# Substitutions in a minibinder against a Brevibacterium AraC effector-binding domain-containing protein

The target was an AraC effector-binding domain-containing protein from Brevibacterium.

Target sequence: MPSRPDVTEAAEQVTATVRVEGFPAAHLPVLFDGVFSRLFPALGQAGVQPVGAAFALYSRVPGETVDLEVGIPVDRVLDGELDLGEVEVPGSAEVLDGAEVPGSAEGASFALVARASALPGGRIATAAHLGGYDRLGEAWQTFMGALESQGHRVAMPFWEVYTTEPTPDMDPATLRTDLFTALEG

Starting binder sequence: MSKEEKILEEFMENLEKLMEKYRKEYKEAKEKGDEEEAERAWLKFMLLFEMGAGFKGLFLLYQKEEEEKKQ

In silico complex, binder last:
């Protein structure tokens, strides 16, 4: 169960992110793996240091495809771009019940480029979720519902911050995910 | 099987495959006493788990809303 929402005025946070648009949701683990394997070493080589936890920021509710930034807060604005290569995604089959949707017979390649970005400042809302991932949908629903019942109007983007420090002995059931959304007004 | 259920099933298969890869790498590194490689493998495992959990949670919310509209 998520914590009670906290509504605040926040400072914008400088980040470095890889952004994709229209990425096939079923293959997001390939994207996450590609970014995690390449971003941190590249930032280090560029003299840019992480100062916060990794995050995923969604500019729309995920569906068959996602528009997503994956990254981390950093100690300075990244100058230019970092070429992290690419990931390949196998071709997809037809997937929609009751409607004909053209499938791609061929795979696609997505470039991974890290750029300077930011987590939004201004009016935001946040809540903490403790526990496993099978409850995160309920947590998001509870969080959004509480904000709306309090008279807030949620806006894009929304994002998750993975605040648990990874240790070899950690019980994954004790993970903490912080939920965030921008607010209008 | 709905489109949304098929997407989630494929996502979970891909996620679990990569998580298992890094869990095995972690165990092998620990057996060899290679702490640097063990830490790298564990970080990759945990980040995949955390980000996968985040996506799954949001996608299940979307799927629930779509199913309610069809009723």
């Amino acid at each position: 169960m998520p914590s009670r929402p906290d509504v605040t005025e926040a400072a914008e946070q400088v980040t470095a992110t890889v952004r994709v648009e229209g990425f096939p949701a079923a293959h997001l683990p390939v994207l996450f793996d590609g970014v995690f394997s390449r971003l941190f070493p590249a930032l280090g080589q560029a003299g840019v240091q992480p100062v916060g936890a990794a995050f995923a920021l969604y500019s729309r509710v995920p569906g068959e495809t996602v528009d997503l930034e994956v990254g981390i807060p950093v100690d300075r604005v990244l100058d230019g771009e970092l070429d992290l290569g690419e990931v390949e995604v196998p071709g997809s089959a037809e997937v929609l019940d009751g409607a004909e949707v053209p499938g791609s017979a061929e795979g696609a390649s997505f470039a991974l480029v890290a750029r300077a970005s930011a987590l939004p400042g201004g009016r935001i809302a946040t809540a903490a979720h403790l526990g496993g991932y099978d409850r995160l949908g309920e947590a998001w629903q509870t969080f959004m519902g509480a904000l709306e019942s309090q008279g807030h109007r949620v806006a894009m983007p929304f994002w998750e911050v993975y605040t648990t420090e990874p240790t070899p002995d950690m019980d994954p059931a004790t993970l903490r995910t912080d939920l965030f959304t921008a607010l209008e007004g | 099987m709905s489109k949304e259920e098929k997407i989630l099933e494929e996502f979970m298969e891909n996620l679990e495959k990569l998580m298992e890869k890094y869990r095995k790498e972690y165990k092998e590194a620990k057996e060899k006493g290679d702490e640097e490689e063990a830490e790298r493998a564990w970080l990759k495992f945990m980040l995949l788990f955390e980000m996968g959990a985040g996506f799954k949670g949001l996608f299940l919310l979307y799927q629930k809303e779509e199913e309610e509209k069809k009723q």

All structures and effects on binding described here were predicted by computation, and none was measured experimentally.

## 1. Gly52Asn

Gly52, in the binder's second helix, made only marginal contact with target Phe32. With Gly52Asn, the design was predicted to bind more weakly than the starting binder. The asparagine lay against target Pro29 and Phe32, a nonpolar spot that probably offered its amide little room and no hydrogen-bonding partner.

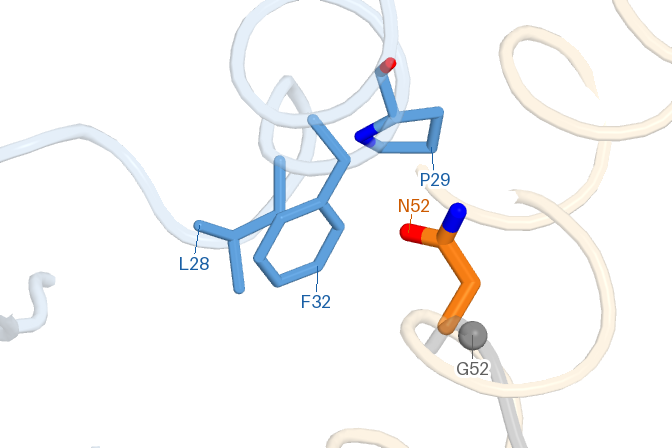
Gly52Asn, with the old side chain in gray, the new one in orange, and target Leu28, Pro29 and Phe32 in blue. These views use one predicted model apiece and draw its polar contacts as dashes; the description keeps to bonds found in a majority of the models.

## 2. Gly57Phe + Tyr62Gln

Further along the second helix, binder Gly57 grazed target Leu136 and Gly137, while Tyr62 rested on target Val61. Replacing both gave a design inferior by the score to the start. Phe57 met target Gly137 and Trp140, and Gln62 touched target Val61 and Pro62. Binder Leu58 lost contact with Trp140, so the new ring may have displaced a useful neighbor, although the substitutions were not tested separately.

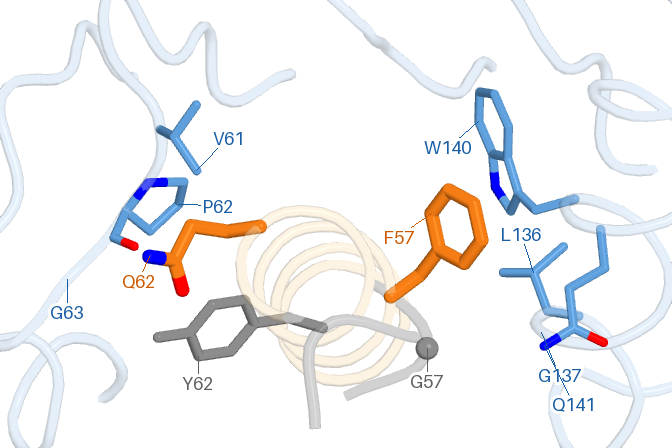
Gly57Phe + Tyr62Gln, with target Val61, Pro62, Gly137 and Trp140.

## 3. Leu47Met + Leu48Asp

In the middle of the second helix, binder Leu47 contacted target Phe36 and Leu48 contacted target Asp33. Predicted binding weakened when they became methionine and aspartate. Met47 kept the Phe36 contact, but Asp48 placed a negative charge beside Asp33. Repulsion between the carboxylates was a plausible cause, though a contribution from the methionine could not be excluded.

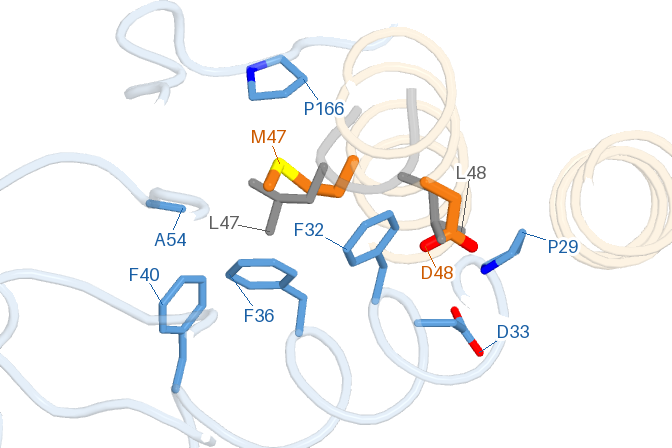
Leu47Met + Leu48Asp, with target Phe32, Asp33 and Phe36.

## 4. Gly57Gln

Binder Gly57, which scarcely reached target Leu136 and Gly137, was next changed on its own to glutamine. This design was predicted to bind more tightly and became the best design so far. Gln57 packed against Leu136, and binder Glu50 gained contact with target Tyr133, although binder Met46 and Phe49 lost target Leu175. A flexible side chain with a polar tip probably covered surface that glycine had left open.

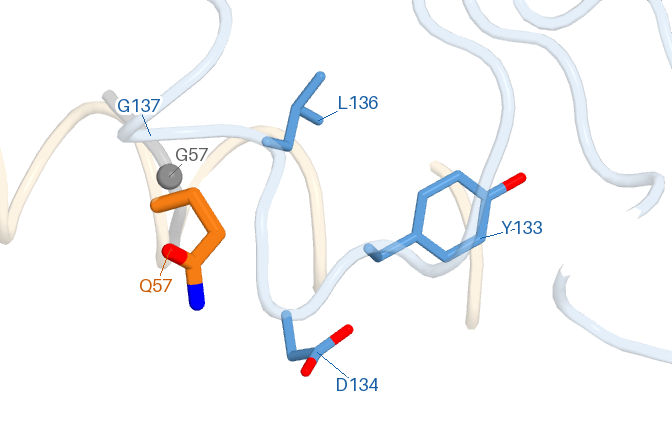
Gly57Gln, with target Tyr133, Asp134, Leu136 and Gly137.

## 5. Phe11Leu

Phe11, in the binder's first helix, lay across target Ala26, Leu28 and Pro29. By the score, Phe11Leu was inferior to the best design so far. Leucine still touched Ala26 and Pro29 but no longer reached Leu28, suggesting that this nonpolar patch needed the larger aromatic ring to cover it.

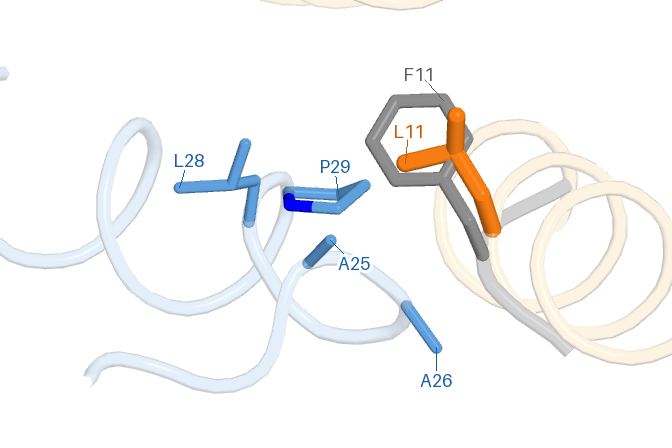
Phe11Leu beside target Ala26, Leu28 and Pro29.

## 6. Phe49Asn + Gln57Met

Binder Phe49 rested against target Tyr133, and Gln57 against target Leu136. The double substitution was predicted to bind far more weakly. Asn49 stayed on Tyr133, while Met57 contacted target Gly137 and Trp140 in place of Leu136, as Phe57 had in design 2. The cost may have come from this shift, from losing the aromatic ring at position 49, or from both.

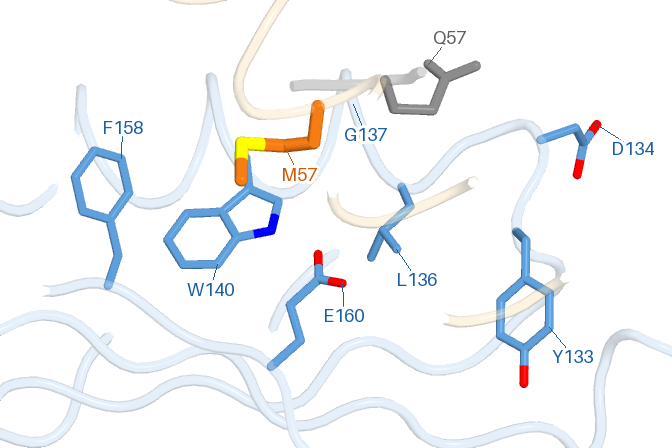
Gln57Met, with target Leu136, Gly137 and Trp140.

## 7. Lys44Tyr + Tyr62Ala

In the best design so far, Lys44 touched target Ser37, and Tyr62 touched target Val61, Pro62 and Phe158. Substituting both left predicted binding about the same, and the pair was not kept. Tyr44 remained on Ser37, Ala62 made little contact, and binder Leu43 and Leu47 gained target Phe40. Either the ring at position 62 mattered little or gains elsewhere offset its loss.

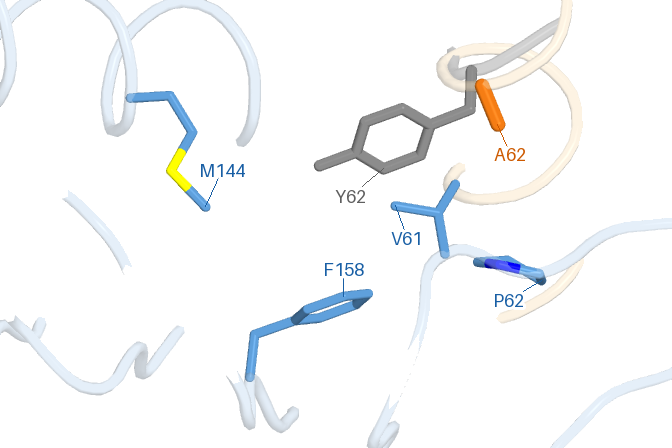
Tyr62Ala, with target Val61, Pro62 and Phe158.

## 8. Phe49Gln + Gln57Gly

This design replaced binder Phe49, which contacted target Tyr133, and returned Gln57, which contacted target Leu136, to glycine. It was roughly level by the score with the best design so far and was not carried forward. Gln49 kept the Tyr133 contact, while Gly57 only brushed the target. Given design 4, a loss might have been expected; new contacts from binder Met46 to Tyr133 and from binder Leu47 to target Tyr162 may have compensated.

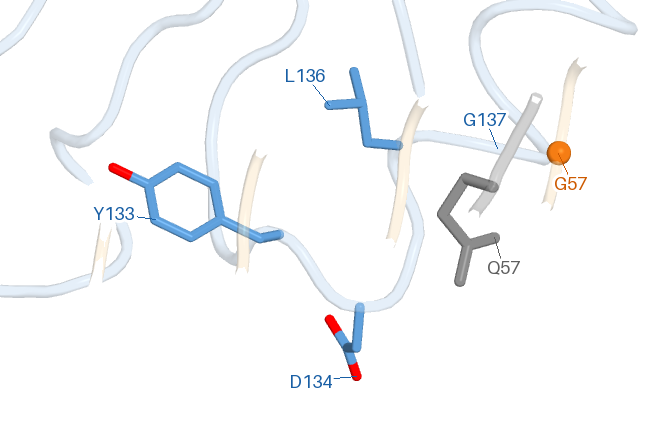
Gln57Gly, with target Tyr133, Asp134, Leu136 and Gly137.

## 9. Leu18Val + Phe55Ile

Leu18 of the binder's first helix contacted target Pro29 and Asp33, and Phe55 of the second sat among target Ala25, Leu28, Tyr58 and Pro62. Much weaker binding was predicted with the two smaller, beta-branched residues. Val18 kept both partners, whereas Ile55 reached only target Leu28 and Phe32. Incomplete filling of the space around position 55 was the likelier explanation, but valine's poorer fit to a helix could also have contributed.

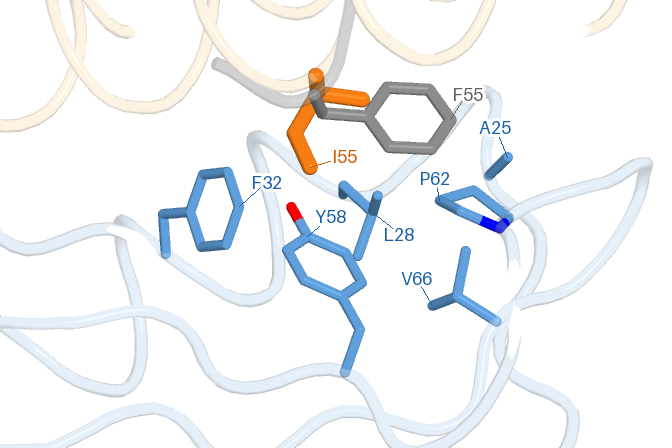
Phe55Ile among target Ala25, Leu28, Phe32, Tyr58 and Pro62.

## 10. Lys3Arg

Near the binder's N terminus, Lys3 formed a salt bridge with target Glu64. Lys3Arg made no appreciable difference to the score, and lysine was retained. Arginine formed the same salt bridge, so either positive side chain appeared adequate.

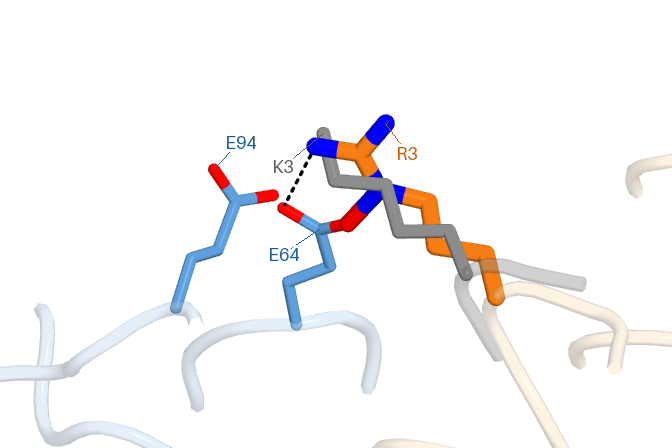
Lys3Arg, with target Glu64 and Glu94.

## 11. Leu15Ile + Leu58Phe

Binder Leu15 touched target Pro29, and Leu58 lay against the aromatic target residues Tyr58, Trp140 and Phe158. The design carrying both substitutions was predicted to bind more weakly. Both new residues kept these partners, and Phe58 also reached target Glu160. The contacts did not explain the decline.

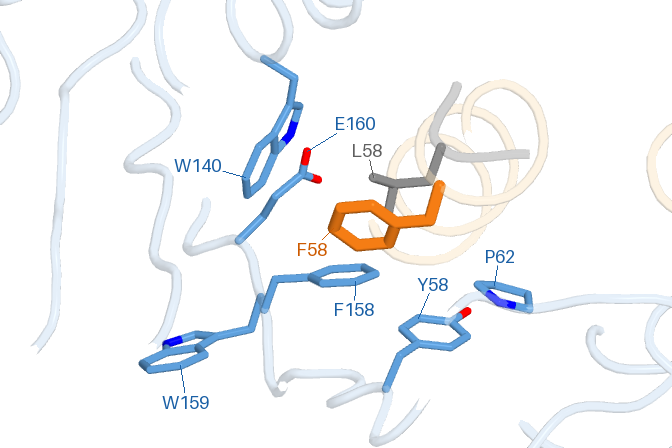
Binder Leu58Phe, with target Tyr58, Trp140, Phe158 and Glu160.

## 12. Asn14Tyr + Phe55Ile

Binder Asn14 hydrogen-bonded to target His27 and the Ala26 backbone and touched Pro29, while binder Phe55 contacted target Ala25, Leu28, Tyr58 and Pro62. Replacing both produced a design far inferior by the score. It could not be placed reliably on the target, so no new contacts could be assigned. Phe55Ile had now appeared in two large declines, but always with another substitution, and removing the asparagine's hydrogen bonds may have mattered here.

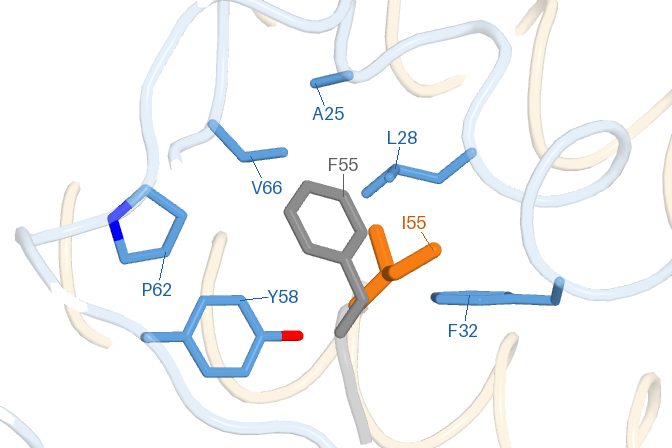
Phe55Ile, laid onto the earlier design's pose, with target Ala25, Leu28, Tyr58 and Pro62.

## 13. Glu50Gln + Met51Ile

Binder Glu50 hydrogen-bonded to target Tyr133 and lay against it and Tyr162. Its neighbor Met51 contacted target Phe32, Phe36, Ala54, Phe55 and Tyr162. The double substitution was superior by the score and, with Gln57 retained, became the best design so far.

Gln50 lost the hydrogen bond but kept both tyrosines and added target Leu175. Ile51 exchanged target Ala54 and Phe55 for Ala56 and Val70, and binder Leu48 gained target Phe32. A neutral amide may have been easier to bury than a carboxylate, and isoleucine may have fitted the hydrophobic pocket better; neither effect was isolated.

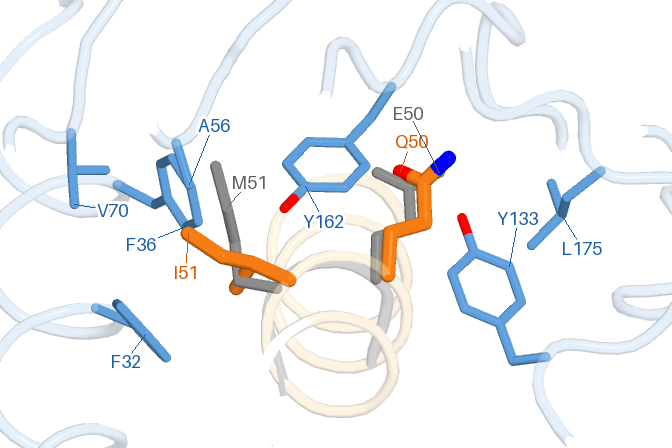
Glu50Gln + Met51Ile, with target Phe32, Phe36, Ala56, Val70, Tyr133, Tyr162 and Leu175.

## 14. Met46Phe + Ala53Arg

Binder Met46 lay on target Pro166 and Leu175, and Ala53 on target Tyr133. Enlarging both left predicted binding essentially unchanged, so neither substitution was kept. Phe46 added target Thr164 and Met170, while Arg53 still touched only Tyr133. These target loops seemed to accommodate larger side chains without a net benefit.

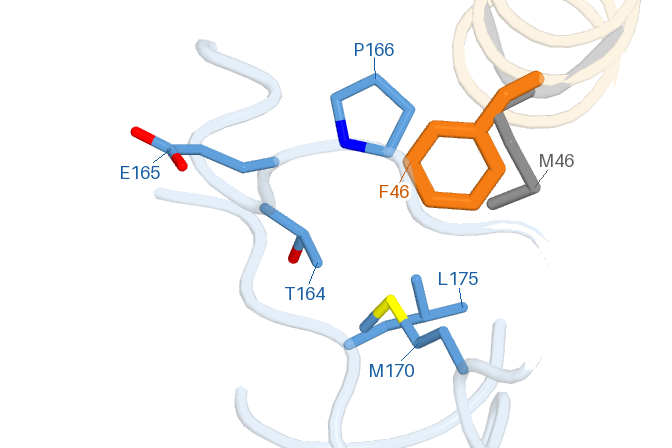
Met46Phe, with target Thr164, Pro166, Met170 and Leu175.

## 15. Lys3Tyr + Gly54Tyr

Binder Lys3 was paired with target Glu64 in a salt bridge, and Gly54 lightly touched target Tyr133, Leu136 and Glu160. With tyrosine at both positions, the design was predicted to bind far more weakly. No dependable model of the complex emerged. A large ring at position 54 may have kept the second helix from seating, but the charge at position 3 had also been removed.

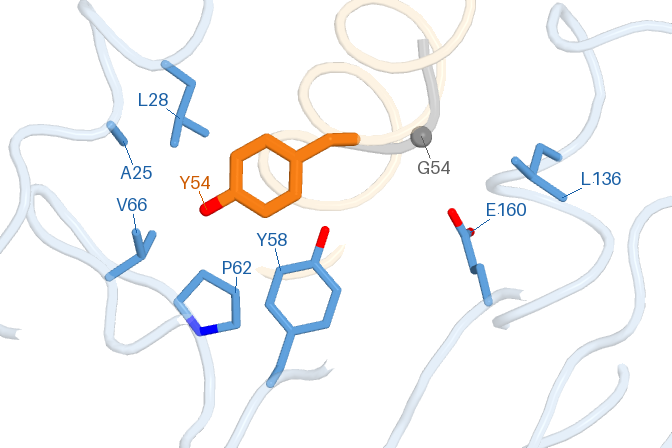
Gly54Tyr, with target Leu28, Tyr58, Leu136 and Glu160.

## 16. Gln57Tyr

In the best design so far, Gln57 contacted target Tyr133, Asp134 and Leu136. Gln57Tyr proved far inferior by the score. The tyrosine touched only target Gly137, and other contacts disappeared, including the hydrogen bond from binder Tyr22 to target Ser37. The rigid ring probably could not follow glutamine's path along the surface and may have shifted the binder.

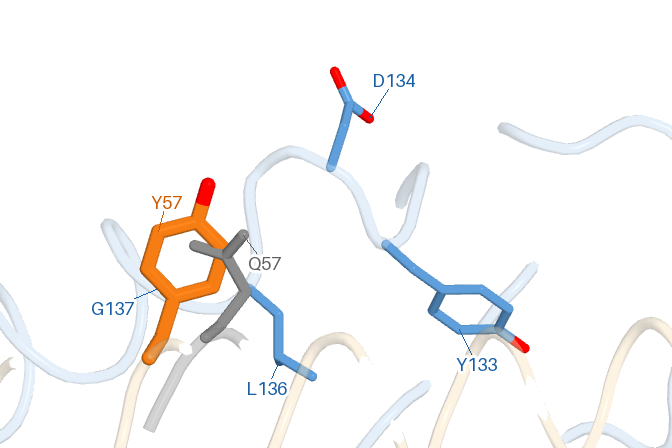
Gln57Tyr, with target Tyr133, Asp134, Leu136 and Gly137.

## 17. Leu47Ile

Binder Leu47 sat against target Phe36 and Phe40. The Leu47Ile design was predicted to bind about as tightly and was not adopted. Isoleucine kept Phe36 but lost Phe40, suggesting some tolerance of shape at this hydrophobic position. The hydrogen bond from binder Tyr22 to target Ser37 also disappeared, so its loss alone was unlikely to explain design 16.

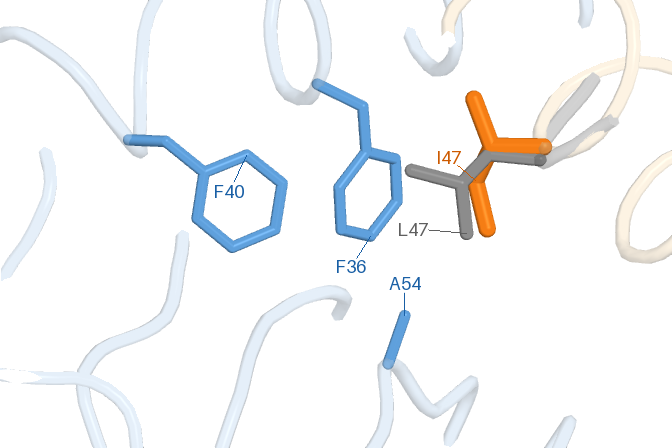
Leu47Ile, with target Phe36, Phe40 and Ala54.

## 18. Gln57Gly

Binder Gln57, lying along target Tyr133, Asp134 and Leu136, was returned to glycine with no accompanying substitution. Far weaker binding was predicted. Gly57 lost these partners and only grazed target Gly137, supporting a role for the glutamine in packing. The same reversal had shown no net cost in design 8, so its effect probably depended on neighboring binder positions 49 to 51, which differed between the two designs.

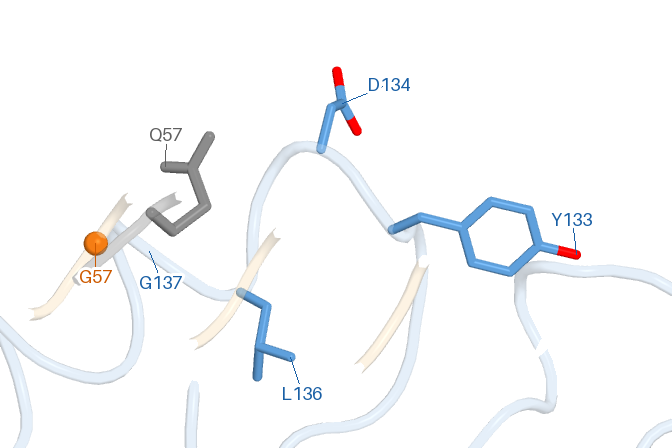
Gln57Gly beside target Tyr133, Asp134, Leu136 and Gly137.

## Final design and predicted preferences

Design 13, carrying Glu50Gln + Met51Ile + Gly57Gln, was the best overall. It was predicted to bind far more tightly than the starting binder, and its interface was modelled with confidence.

Final binder sequence: MSKEEKILEEFMENLEKLMEKYRKEYKEAKEKGDEEEAERAWLKFMLLFQIGAGFKQLFLLYQKEEEEKKQ

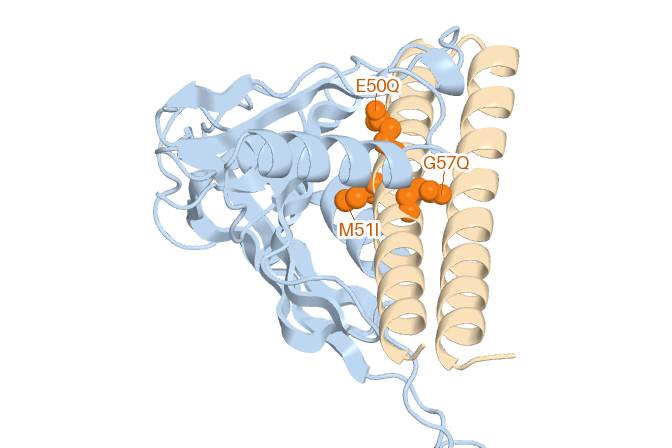
The final complex, with the target in pale blue, the binder in pale orange, and side chains that differ from the start as orange spheres.

The predictions favored a largely hydrophobic face on the binder's second helix. Leu47 and Ile51 covered the region around target Phe36, binder Phe55 spanned target Leu28, Tyr58 and Pro62, and binder Leu58 met target Trp140 and Phe158. Position 47 accepted leucine or isoleucine, whereas position 55 appeared to prefer an aromatic ring, on evidence from paired substitutions only. Near target Tyr133, the favored design had neutral, flexible glutamines at positions 50 and 57. Single substitutions supported Gln57, while Gln50 and Ile51 were supported only together.

On the first helix, the predictions favored phenylalanine over leucine at position 11, against target Leu28 and Pro29. The best design also kept a hydrogen bond from Asn14 to the target Ala26 backbone, and a positive charge at position 3, facing target Glu64, where lysine and arginine served equally.

The predictions argued against asparagine in place of binder Gly52 and against tyrosine or, in the final design, glycine at position 57. Less certainly, because the substitutions came in pairs, they disfavored an acid at position 48 beside target Asp33, a bulky ring at position 54, and phenylalanine or methionine at position 57. Designs with phenylalanine at position 46 or 58 reached more target residues without a predicted gain, so added contact alone was not enough.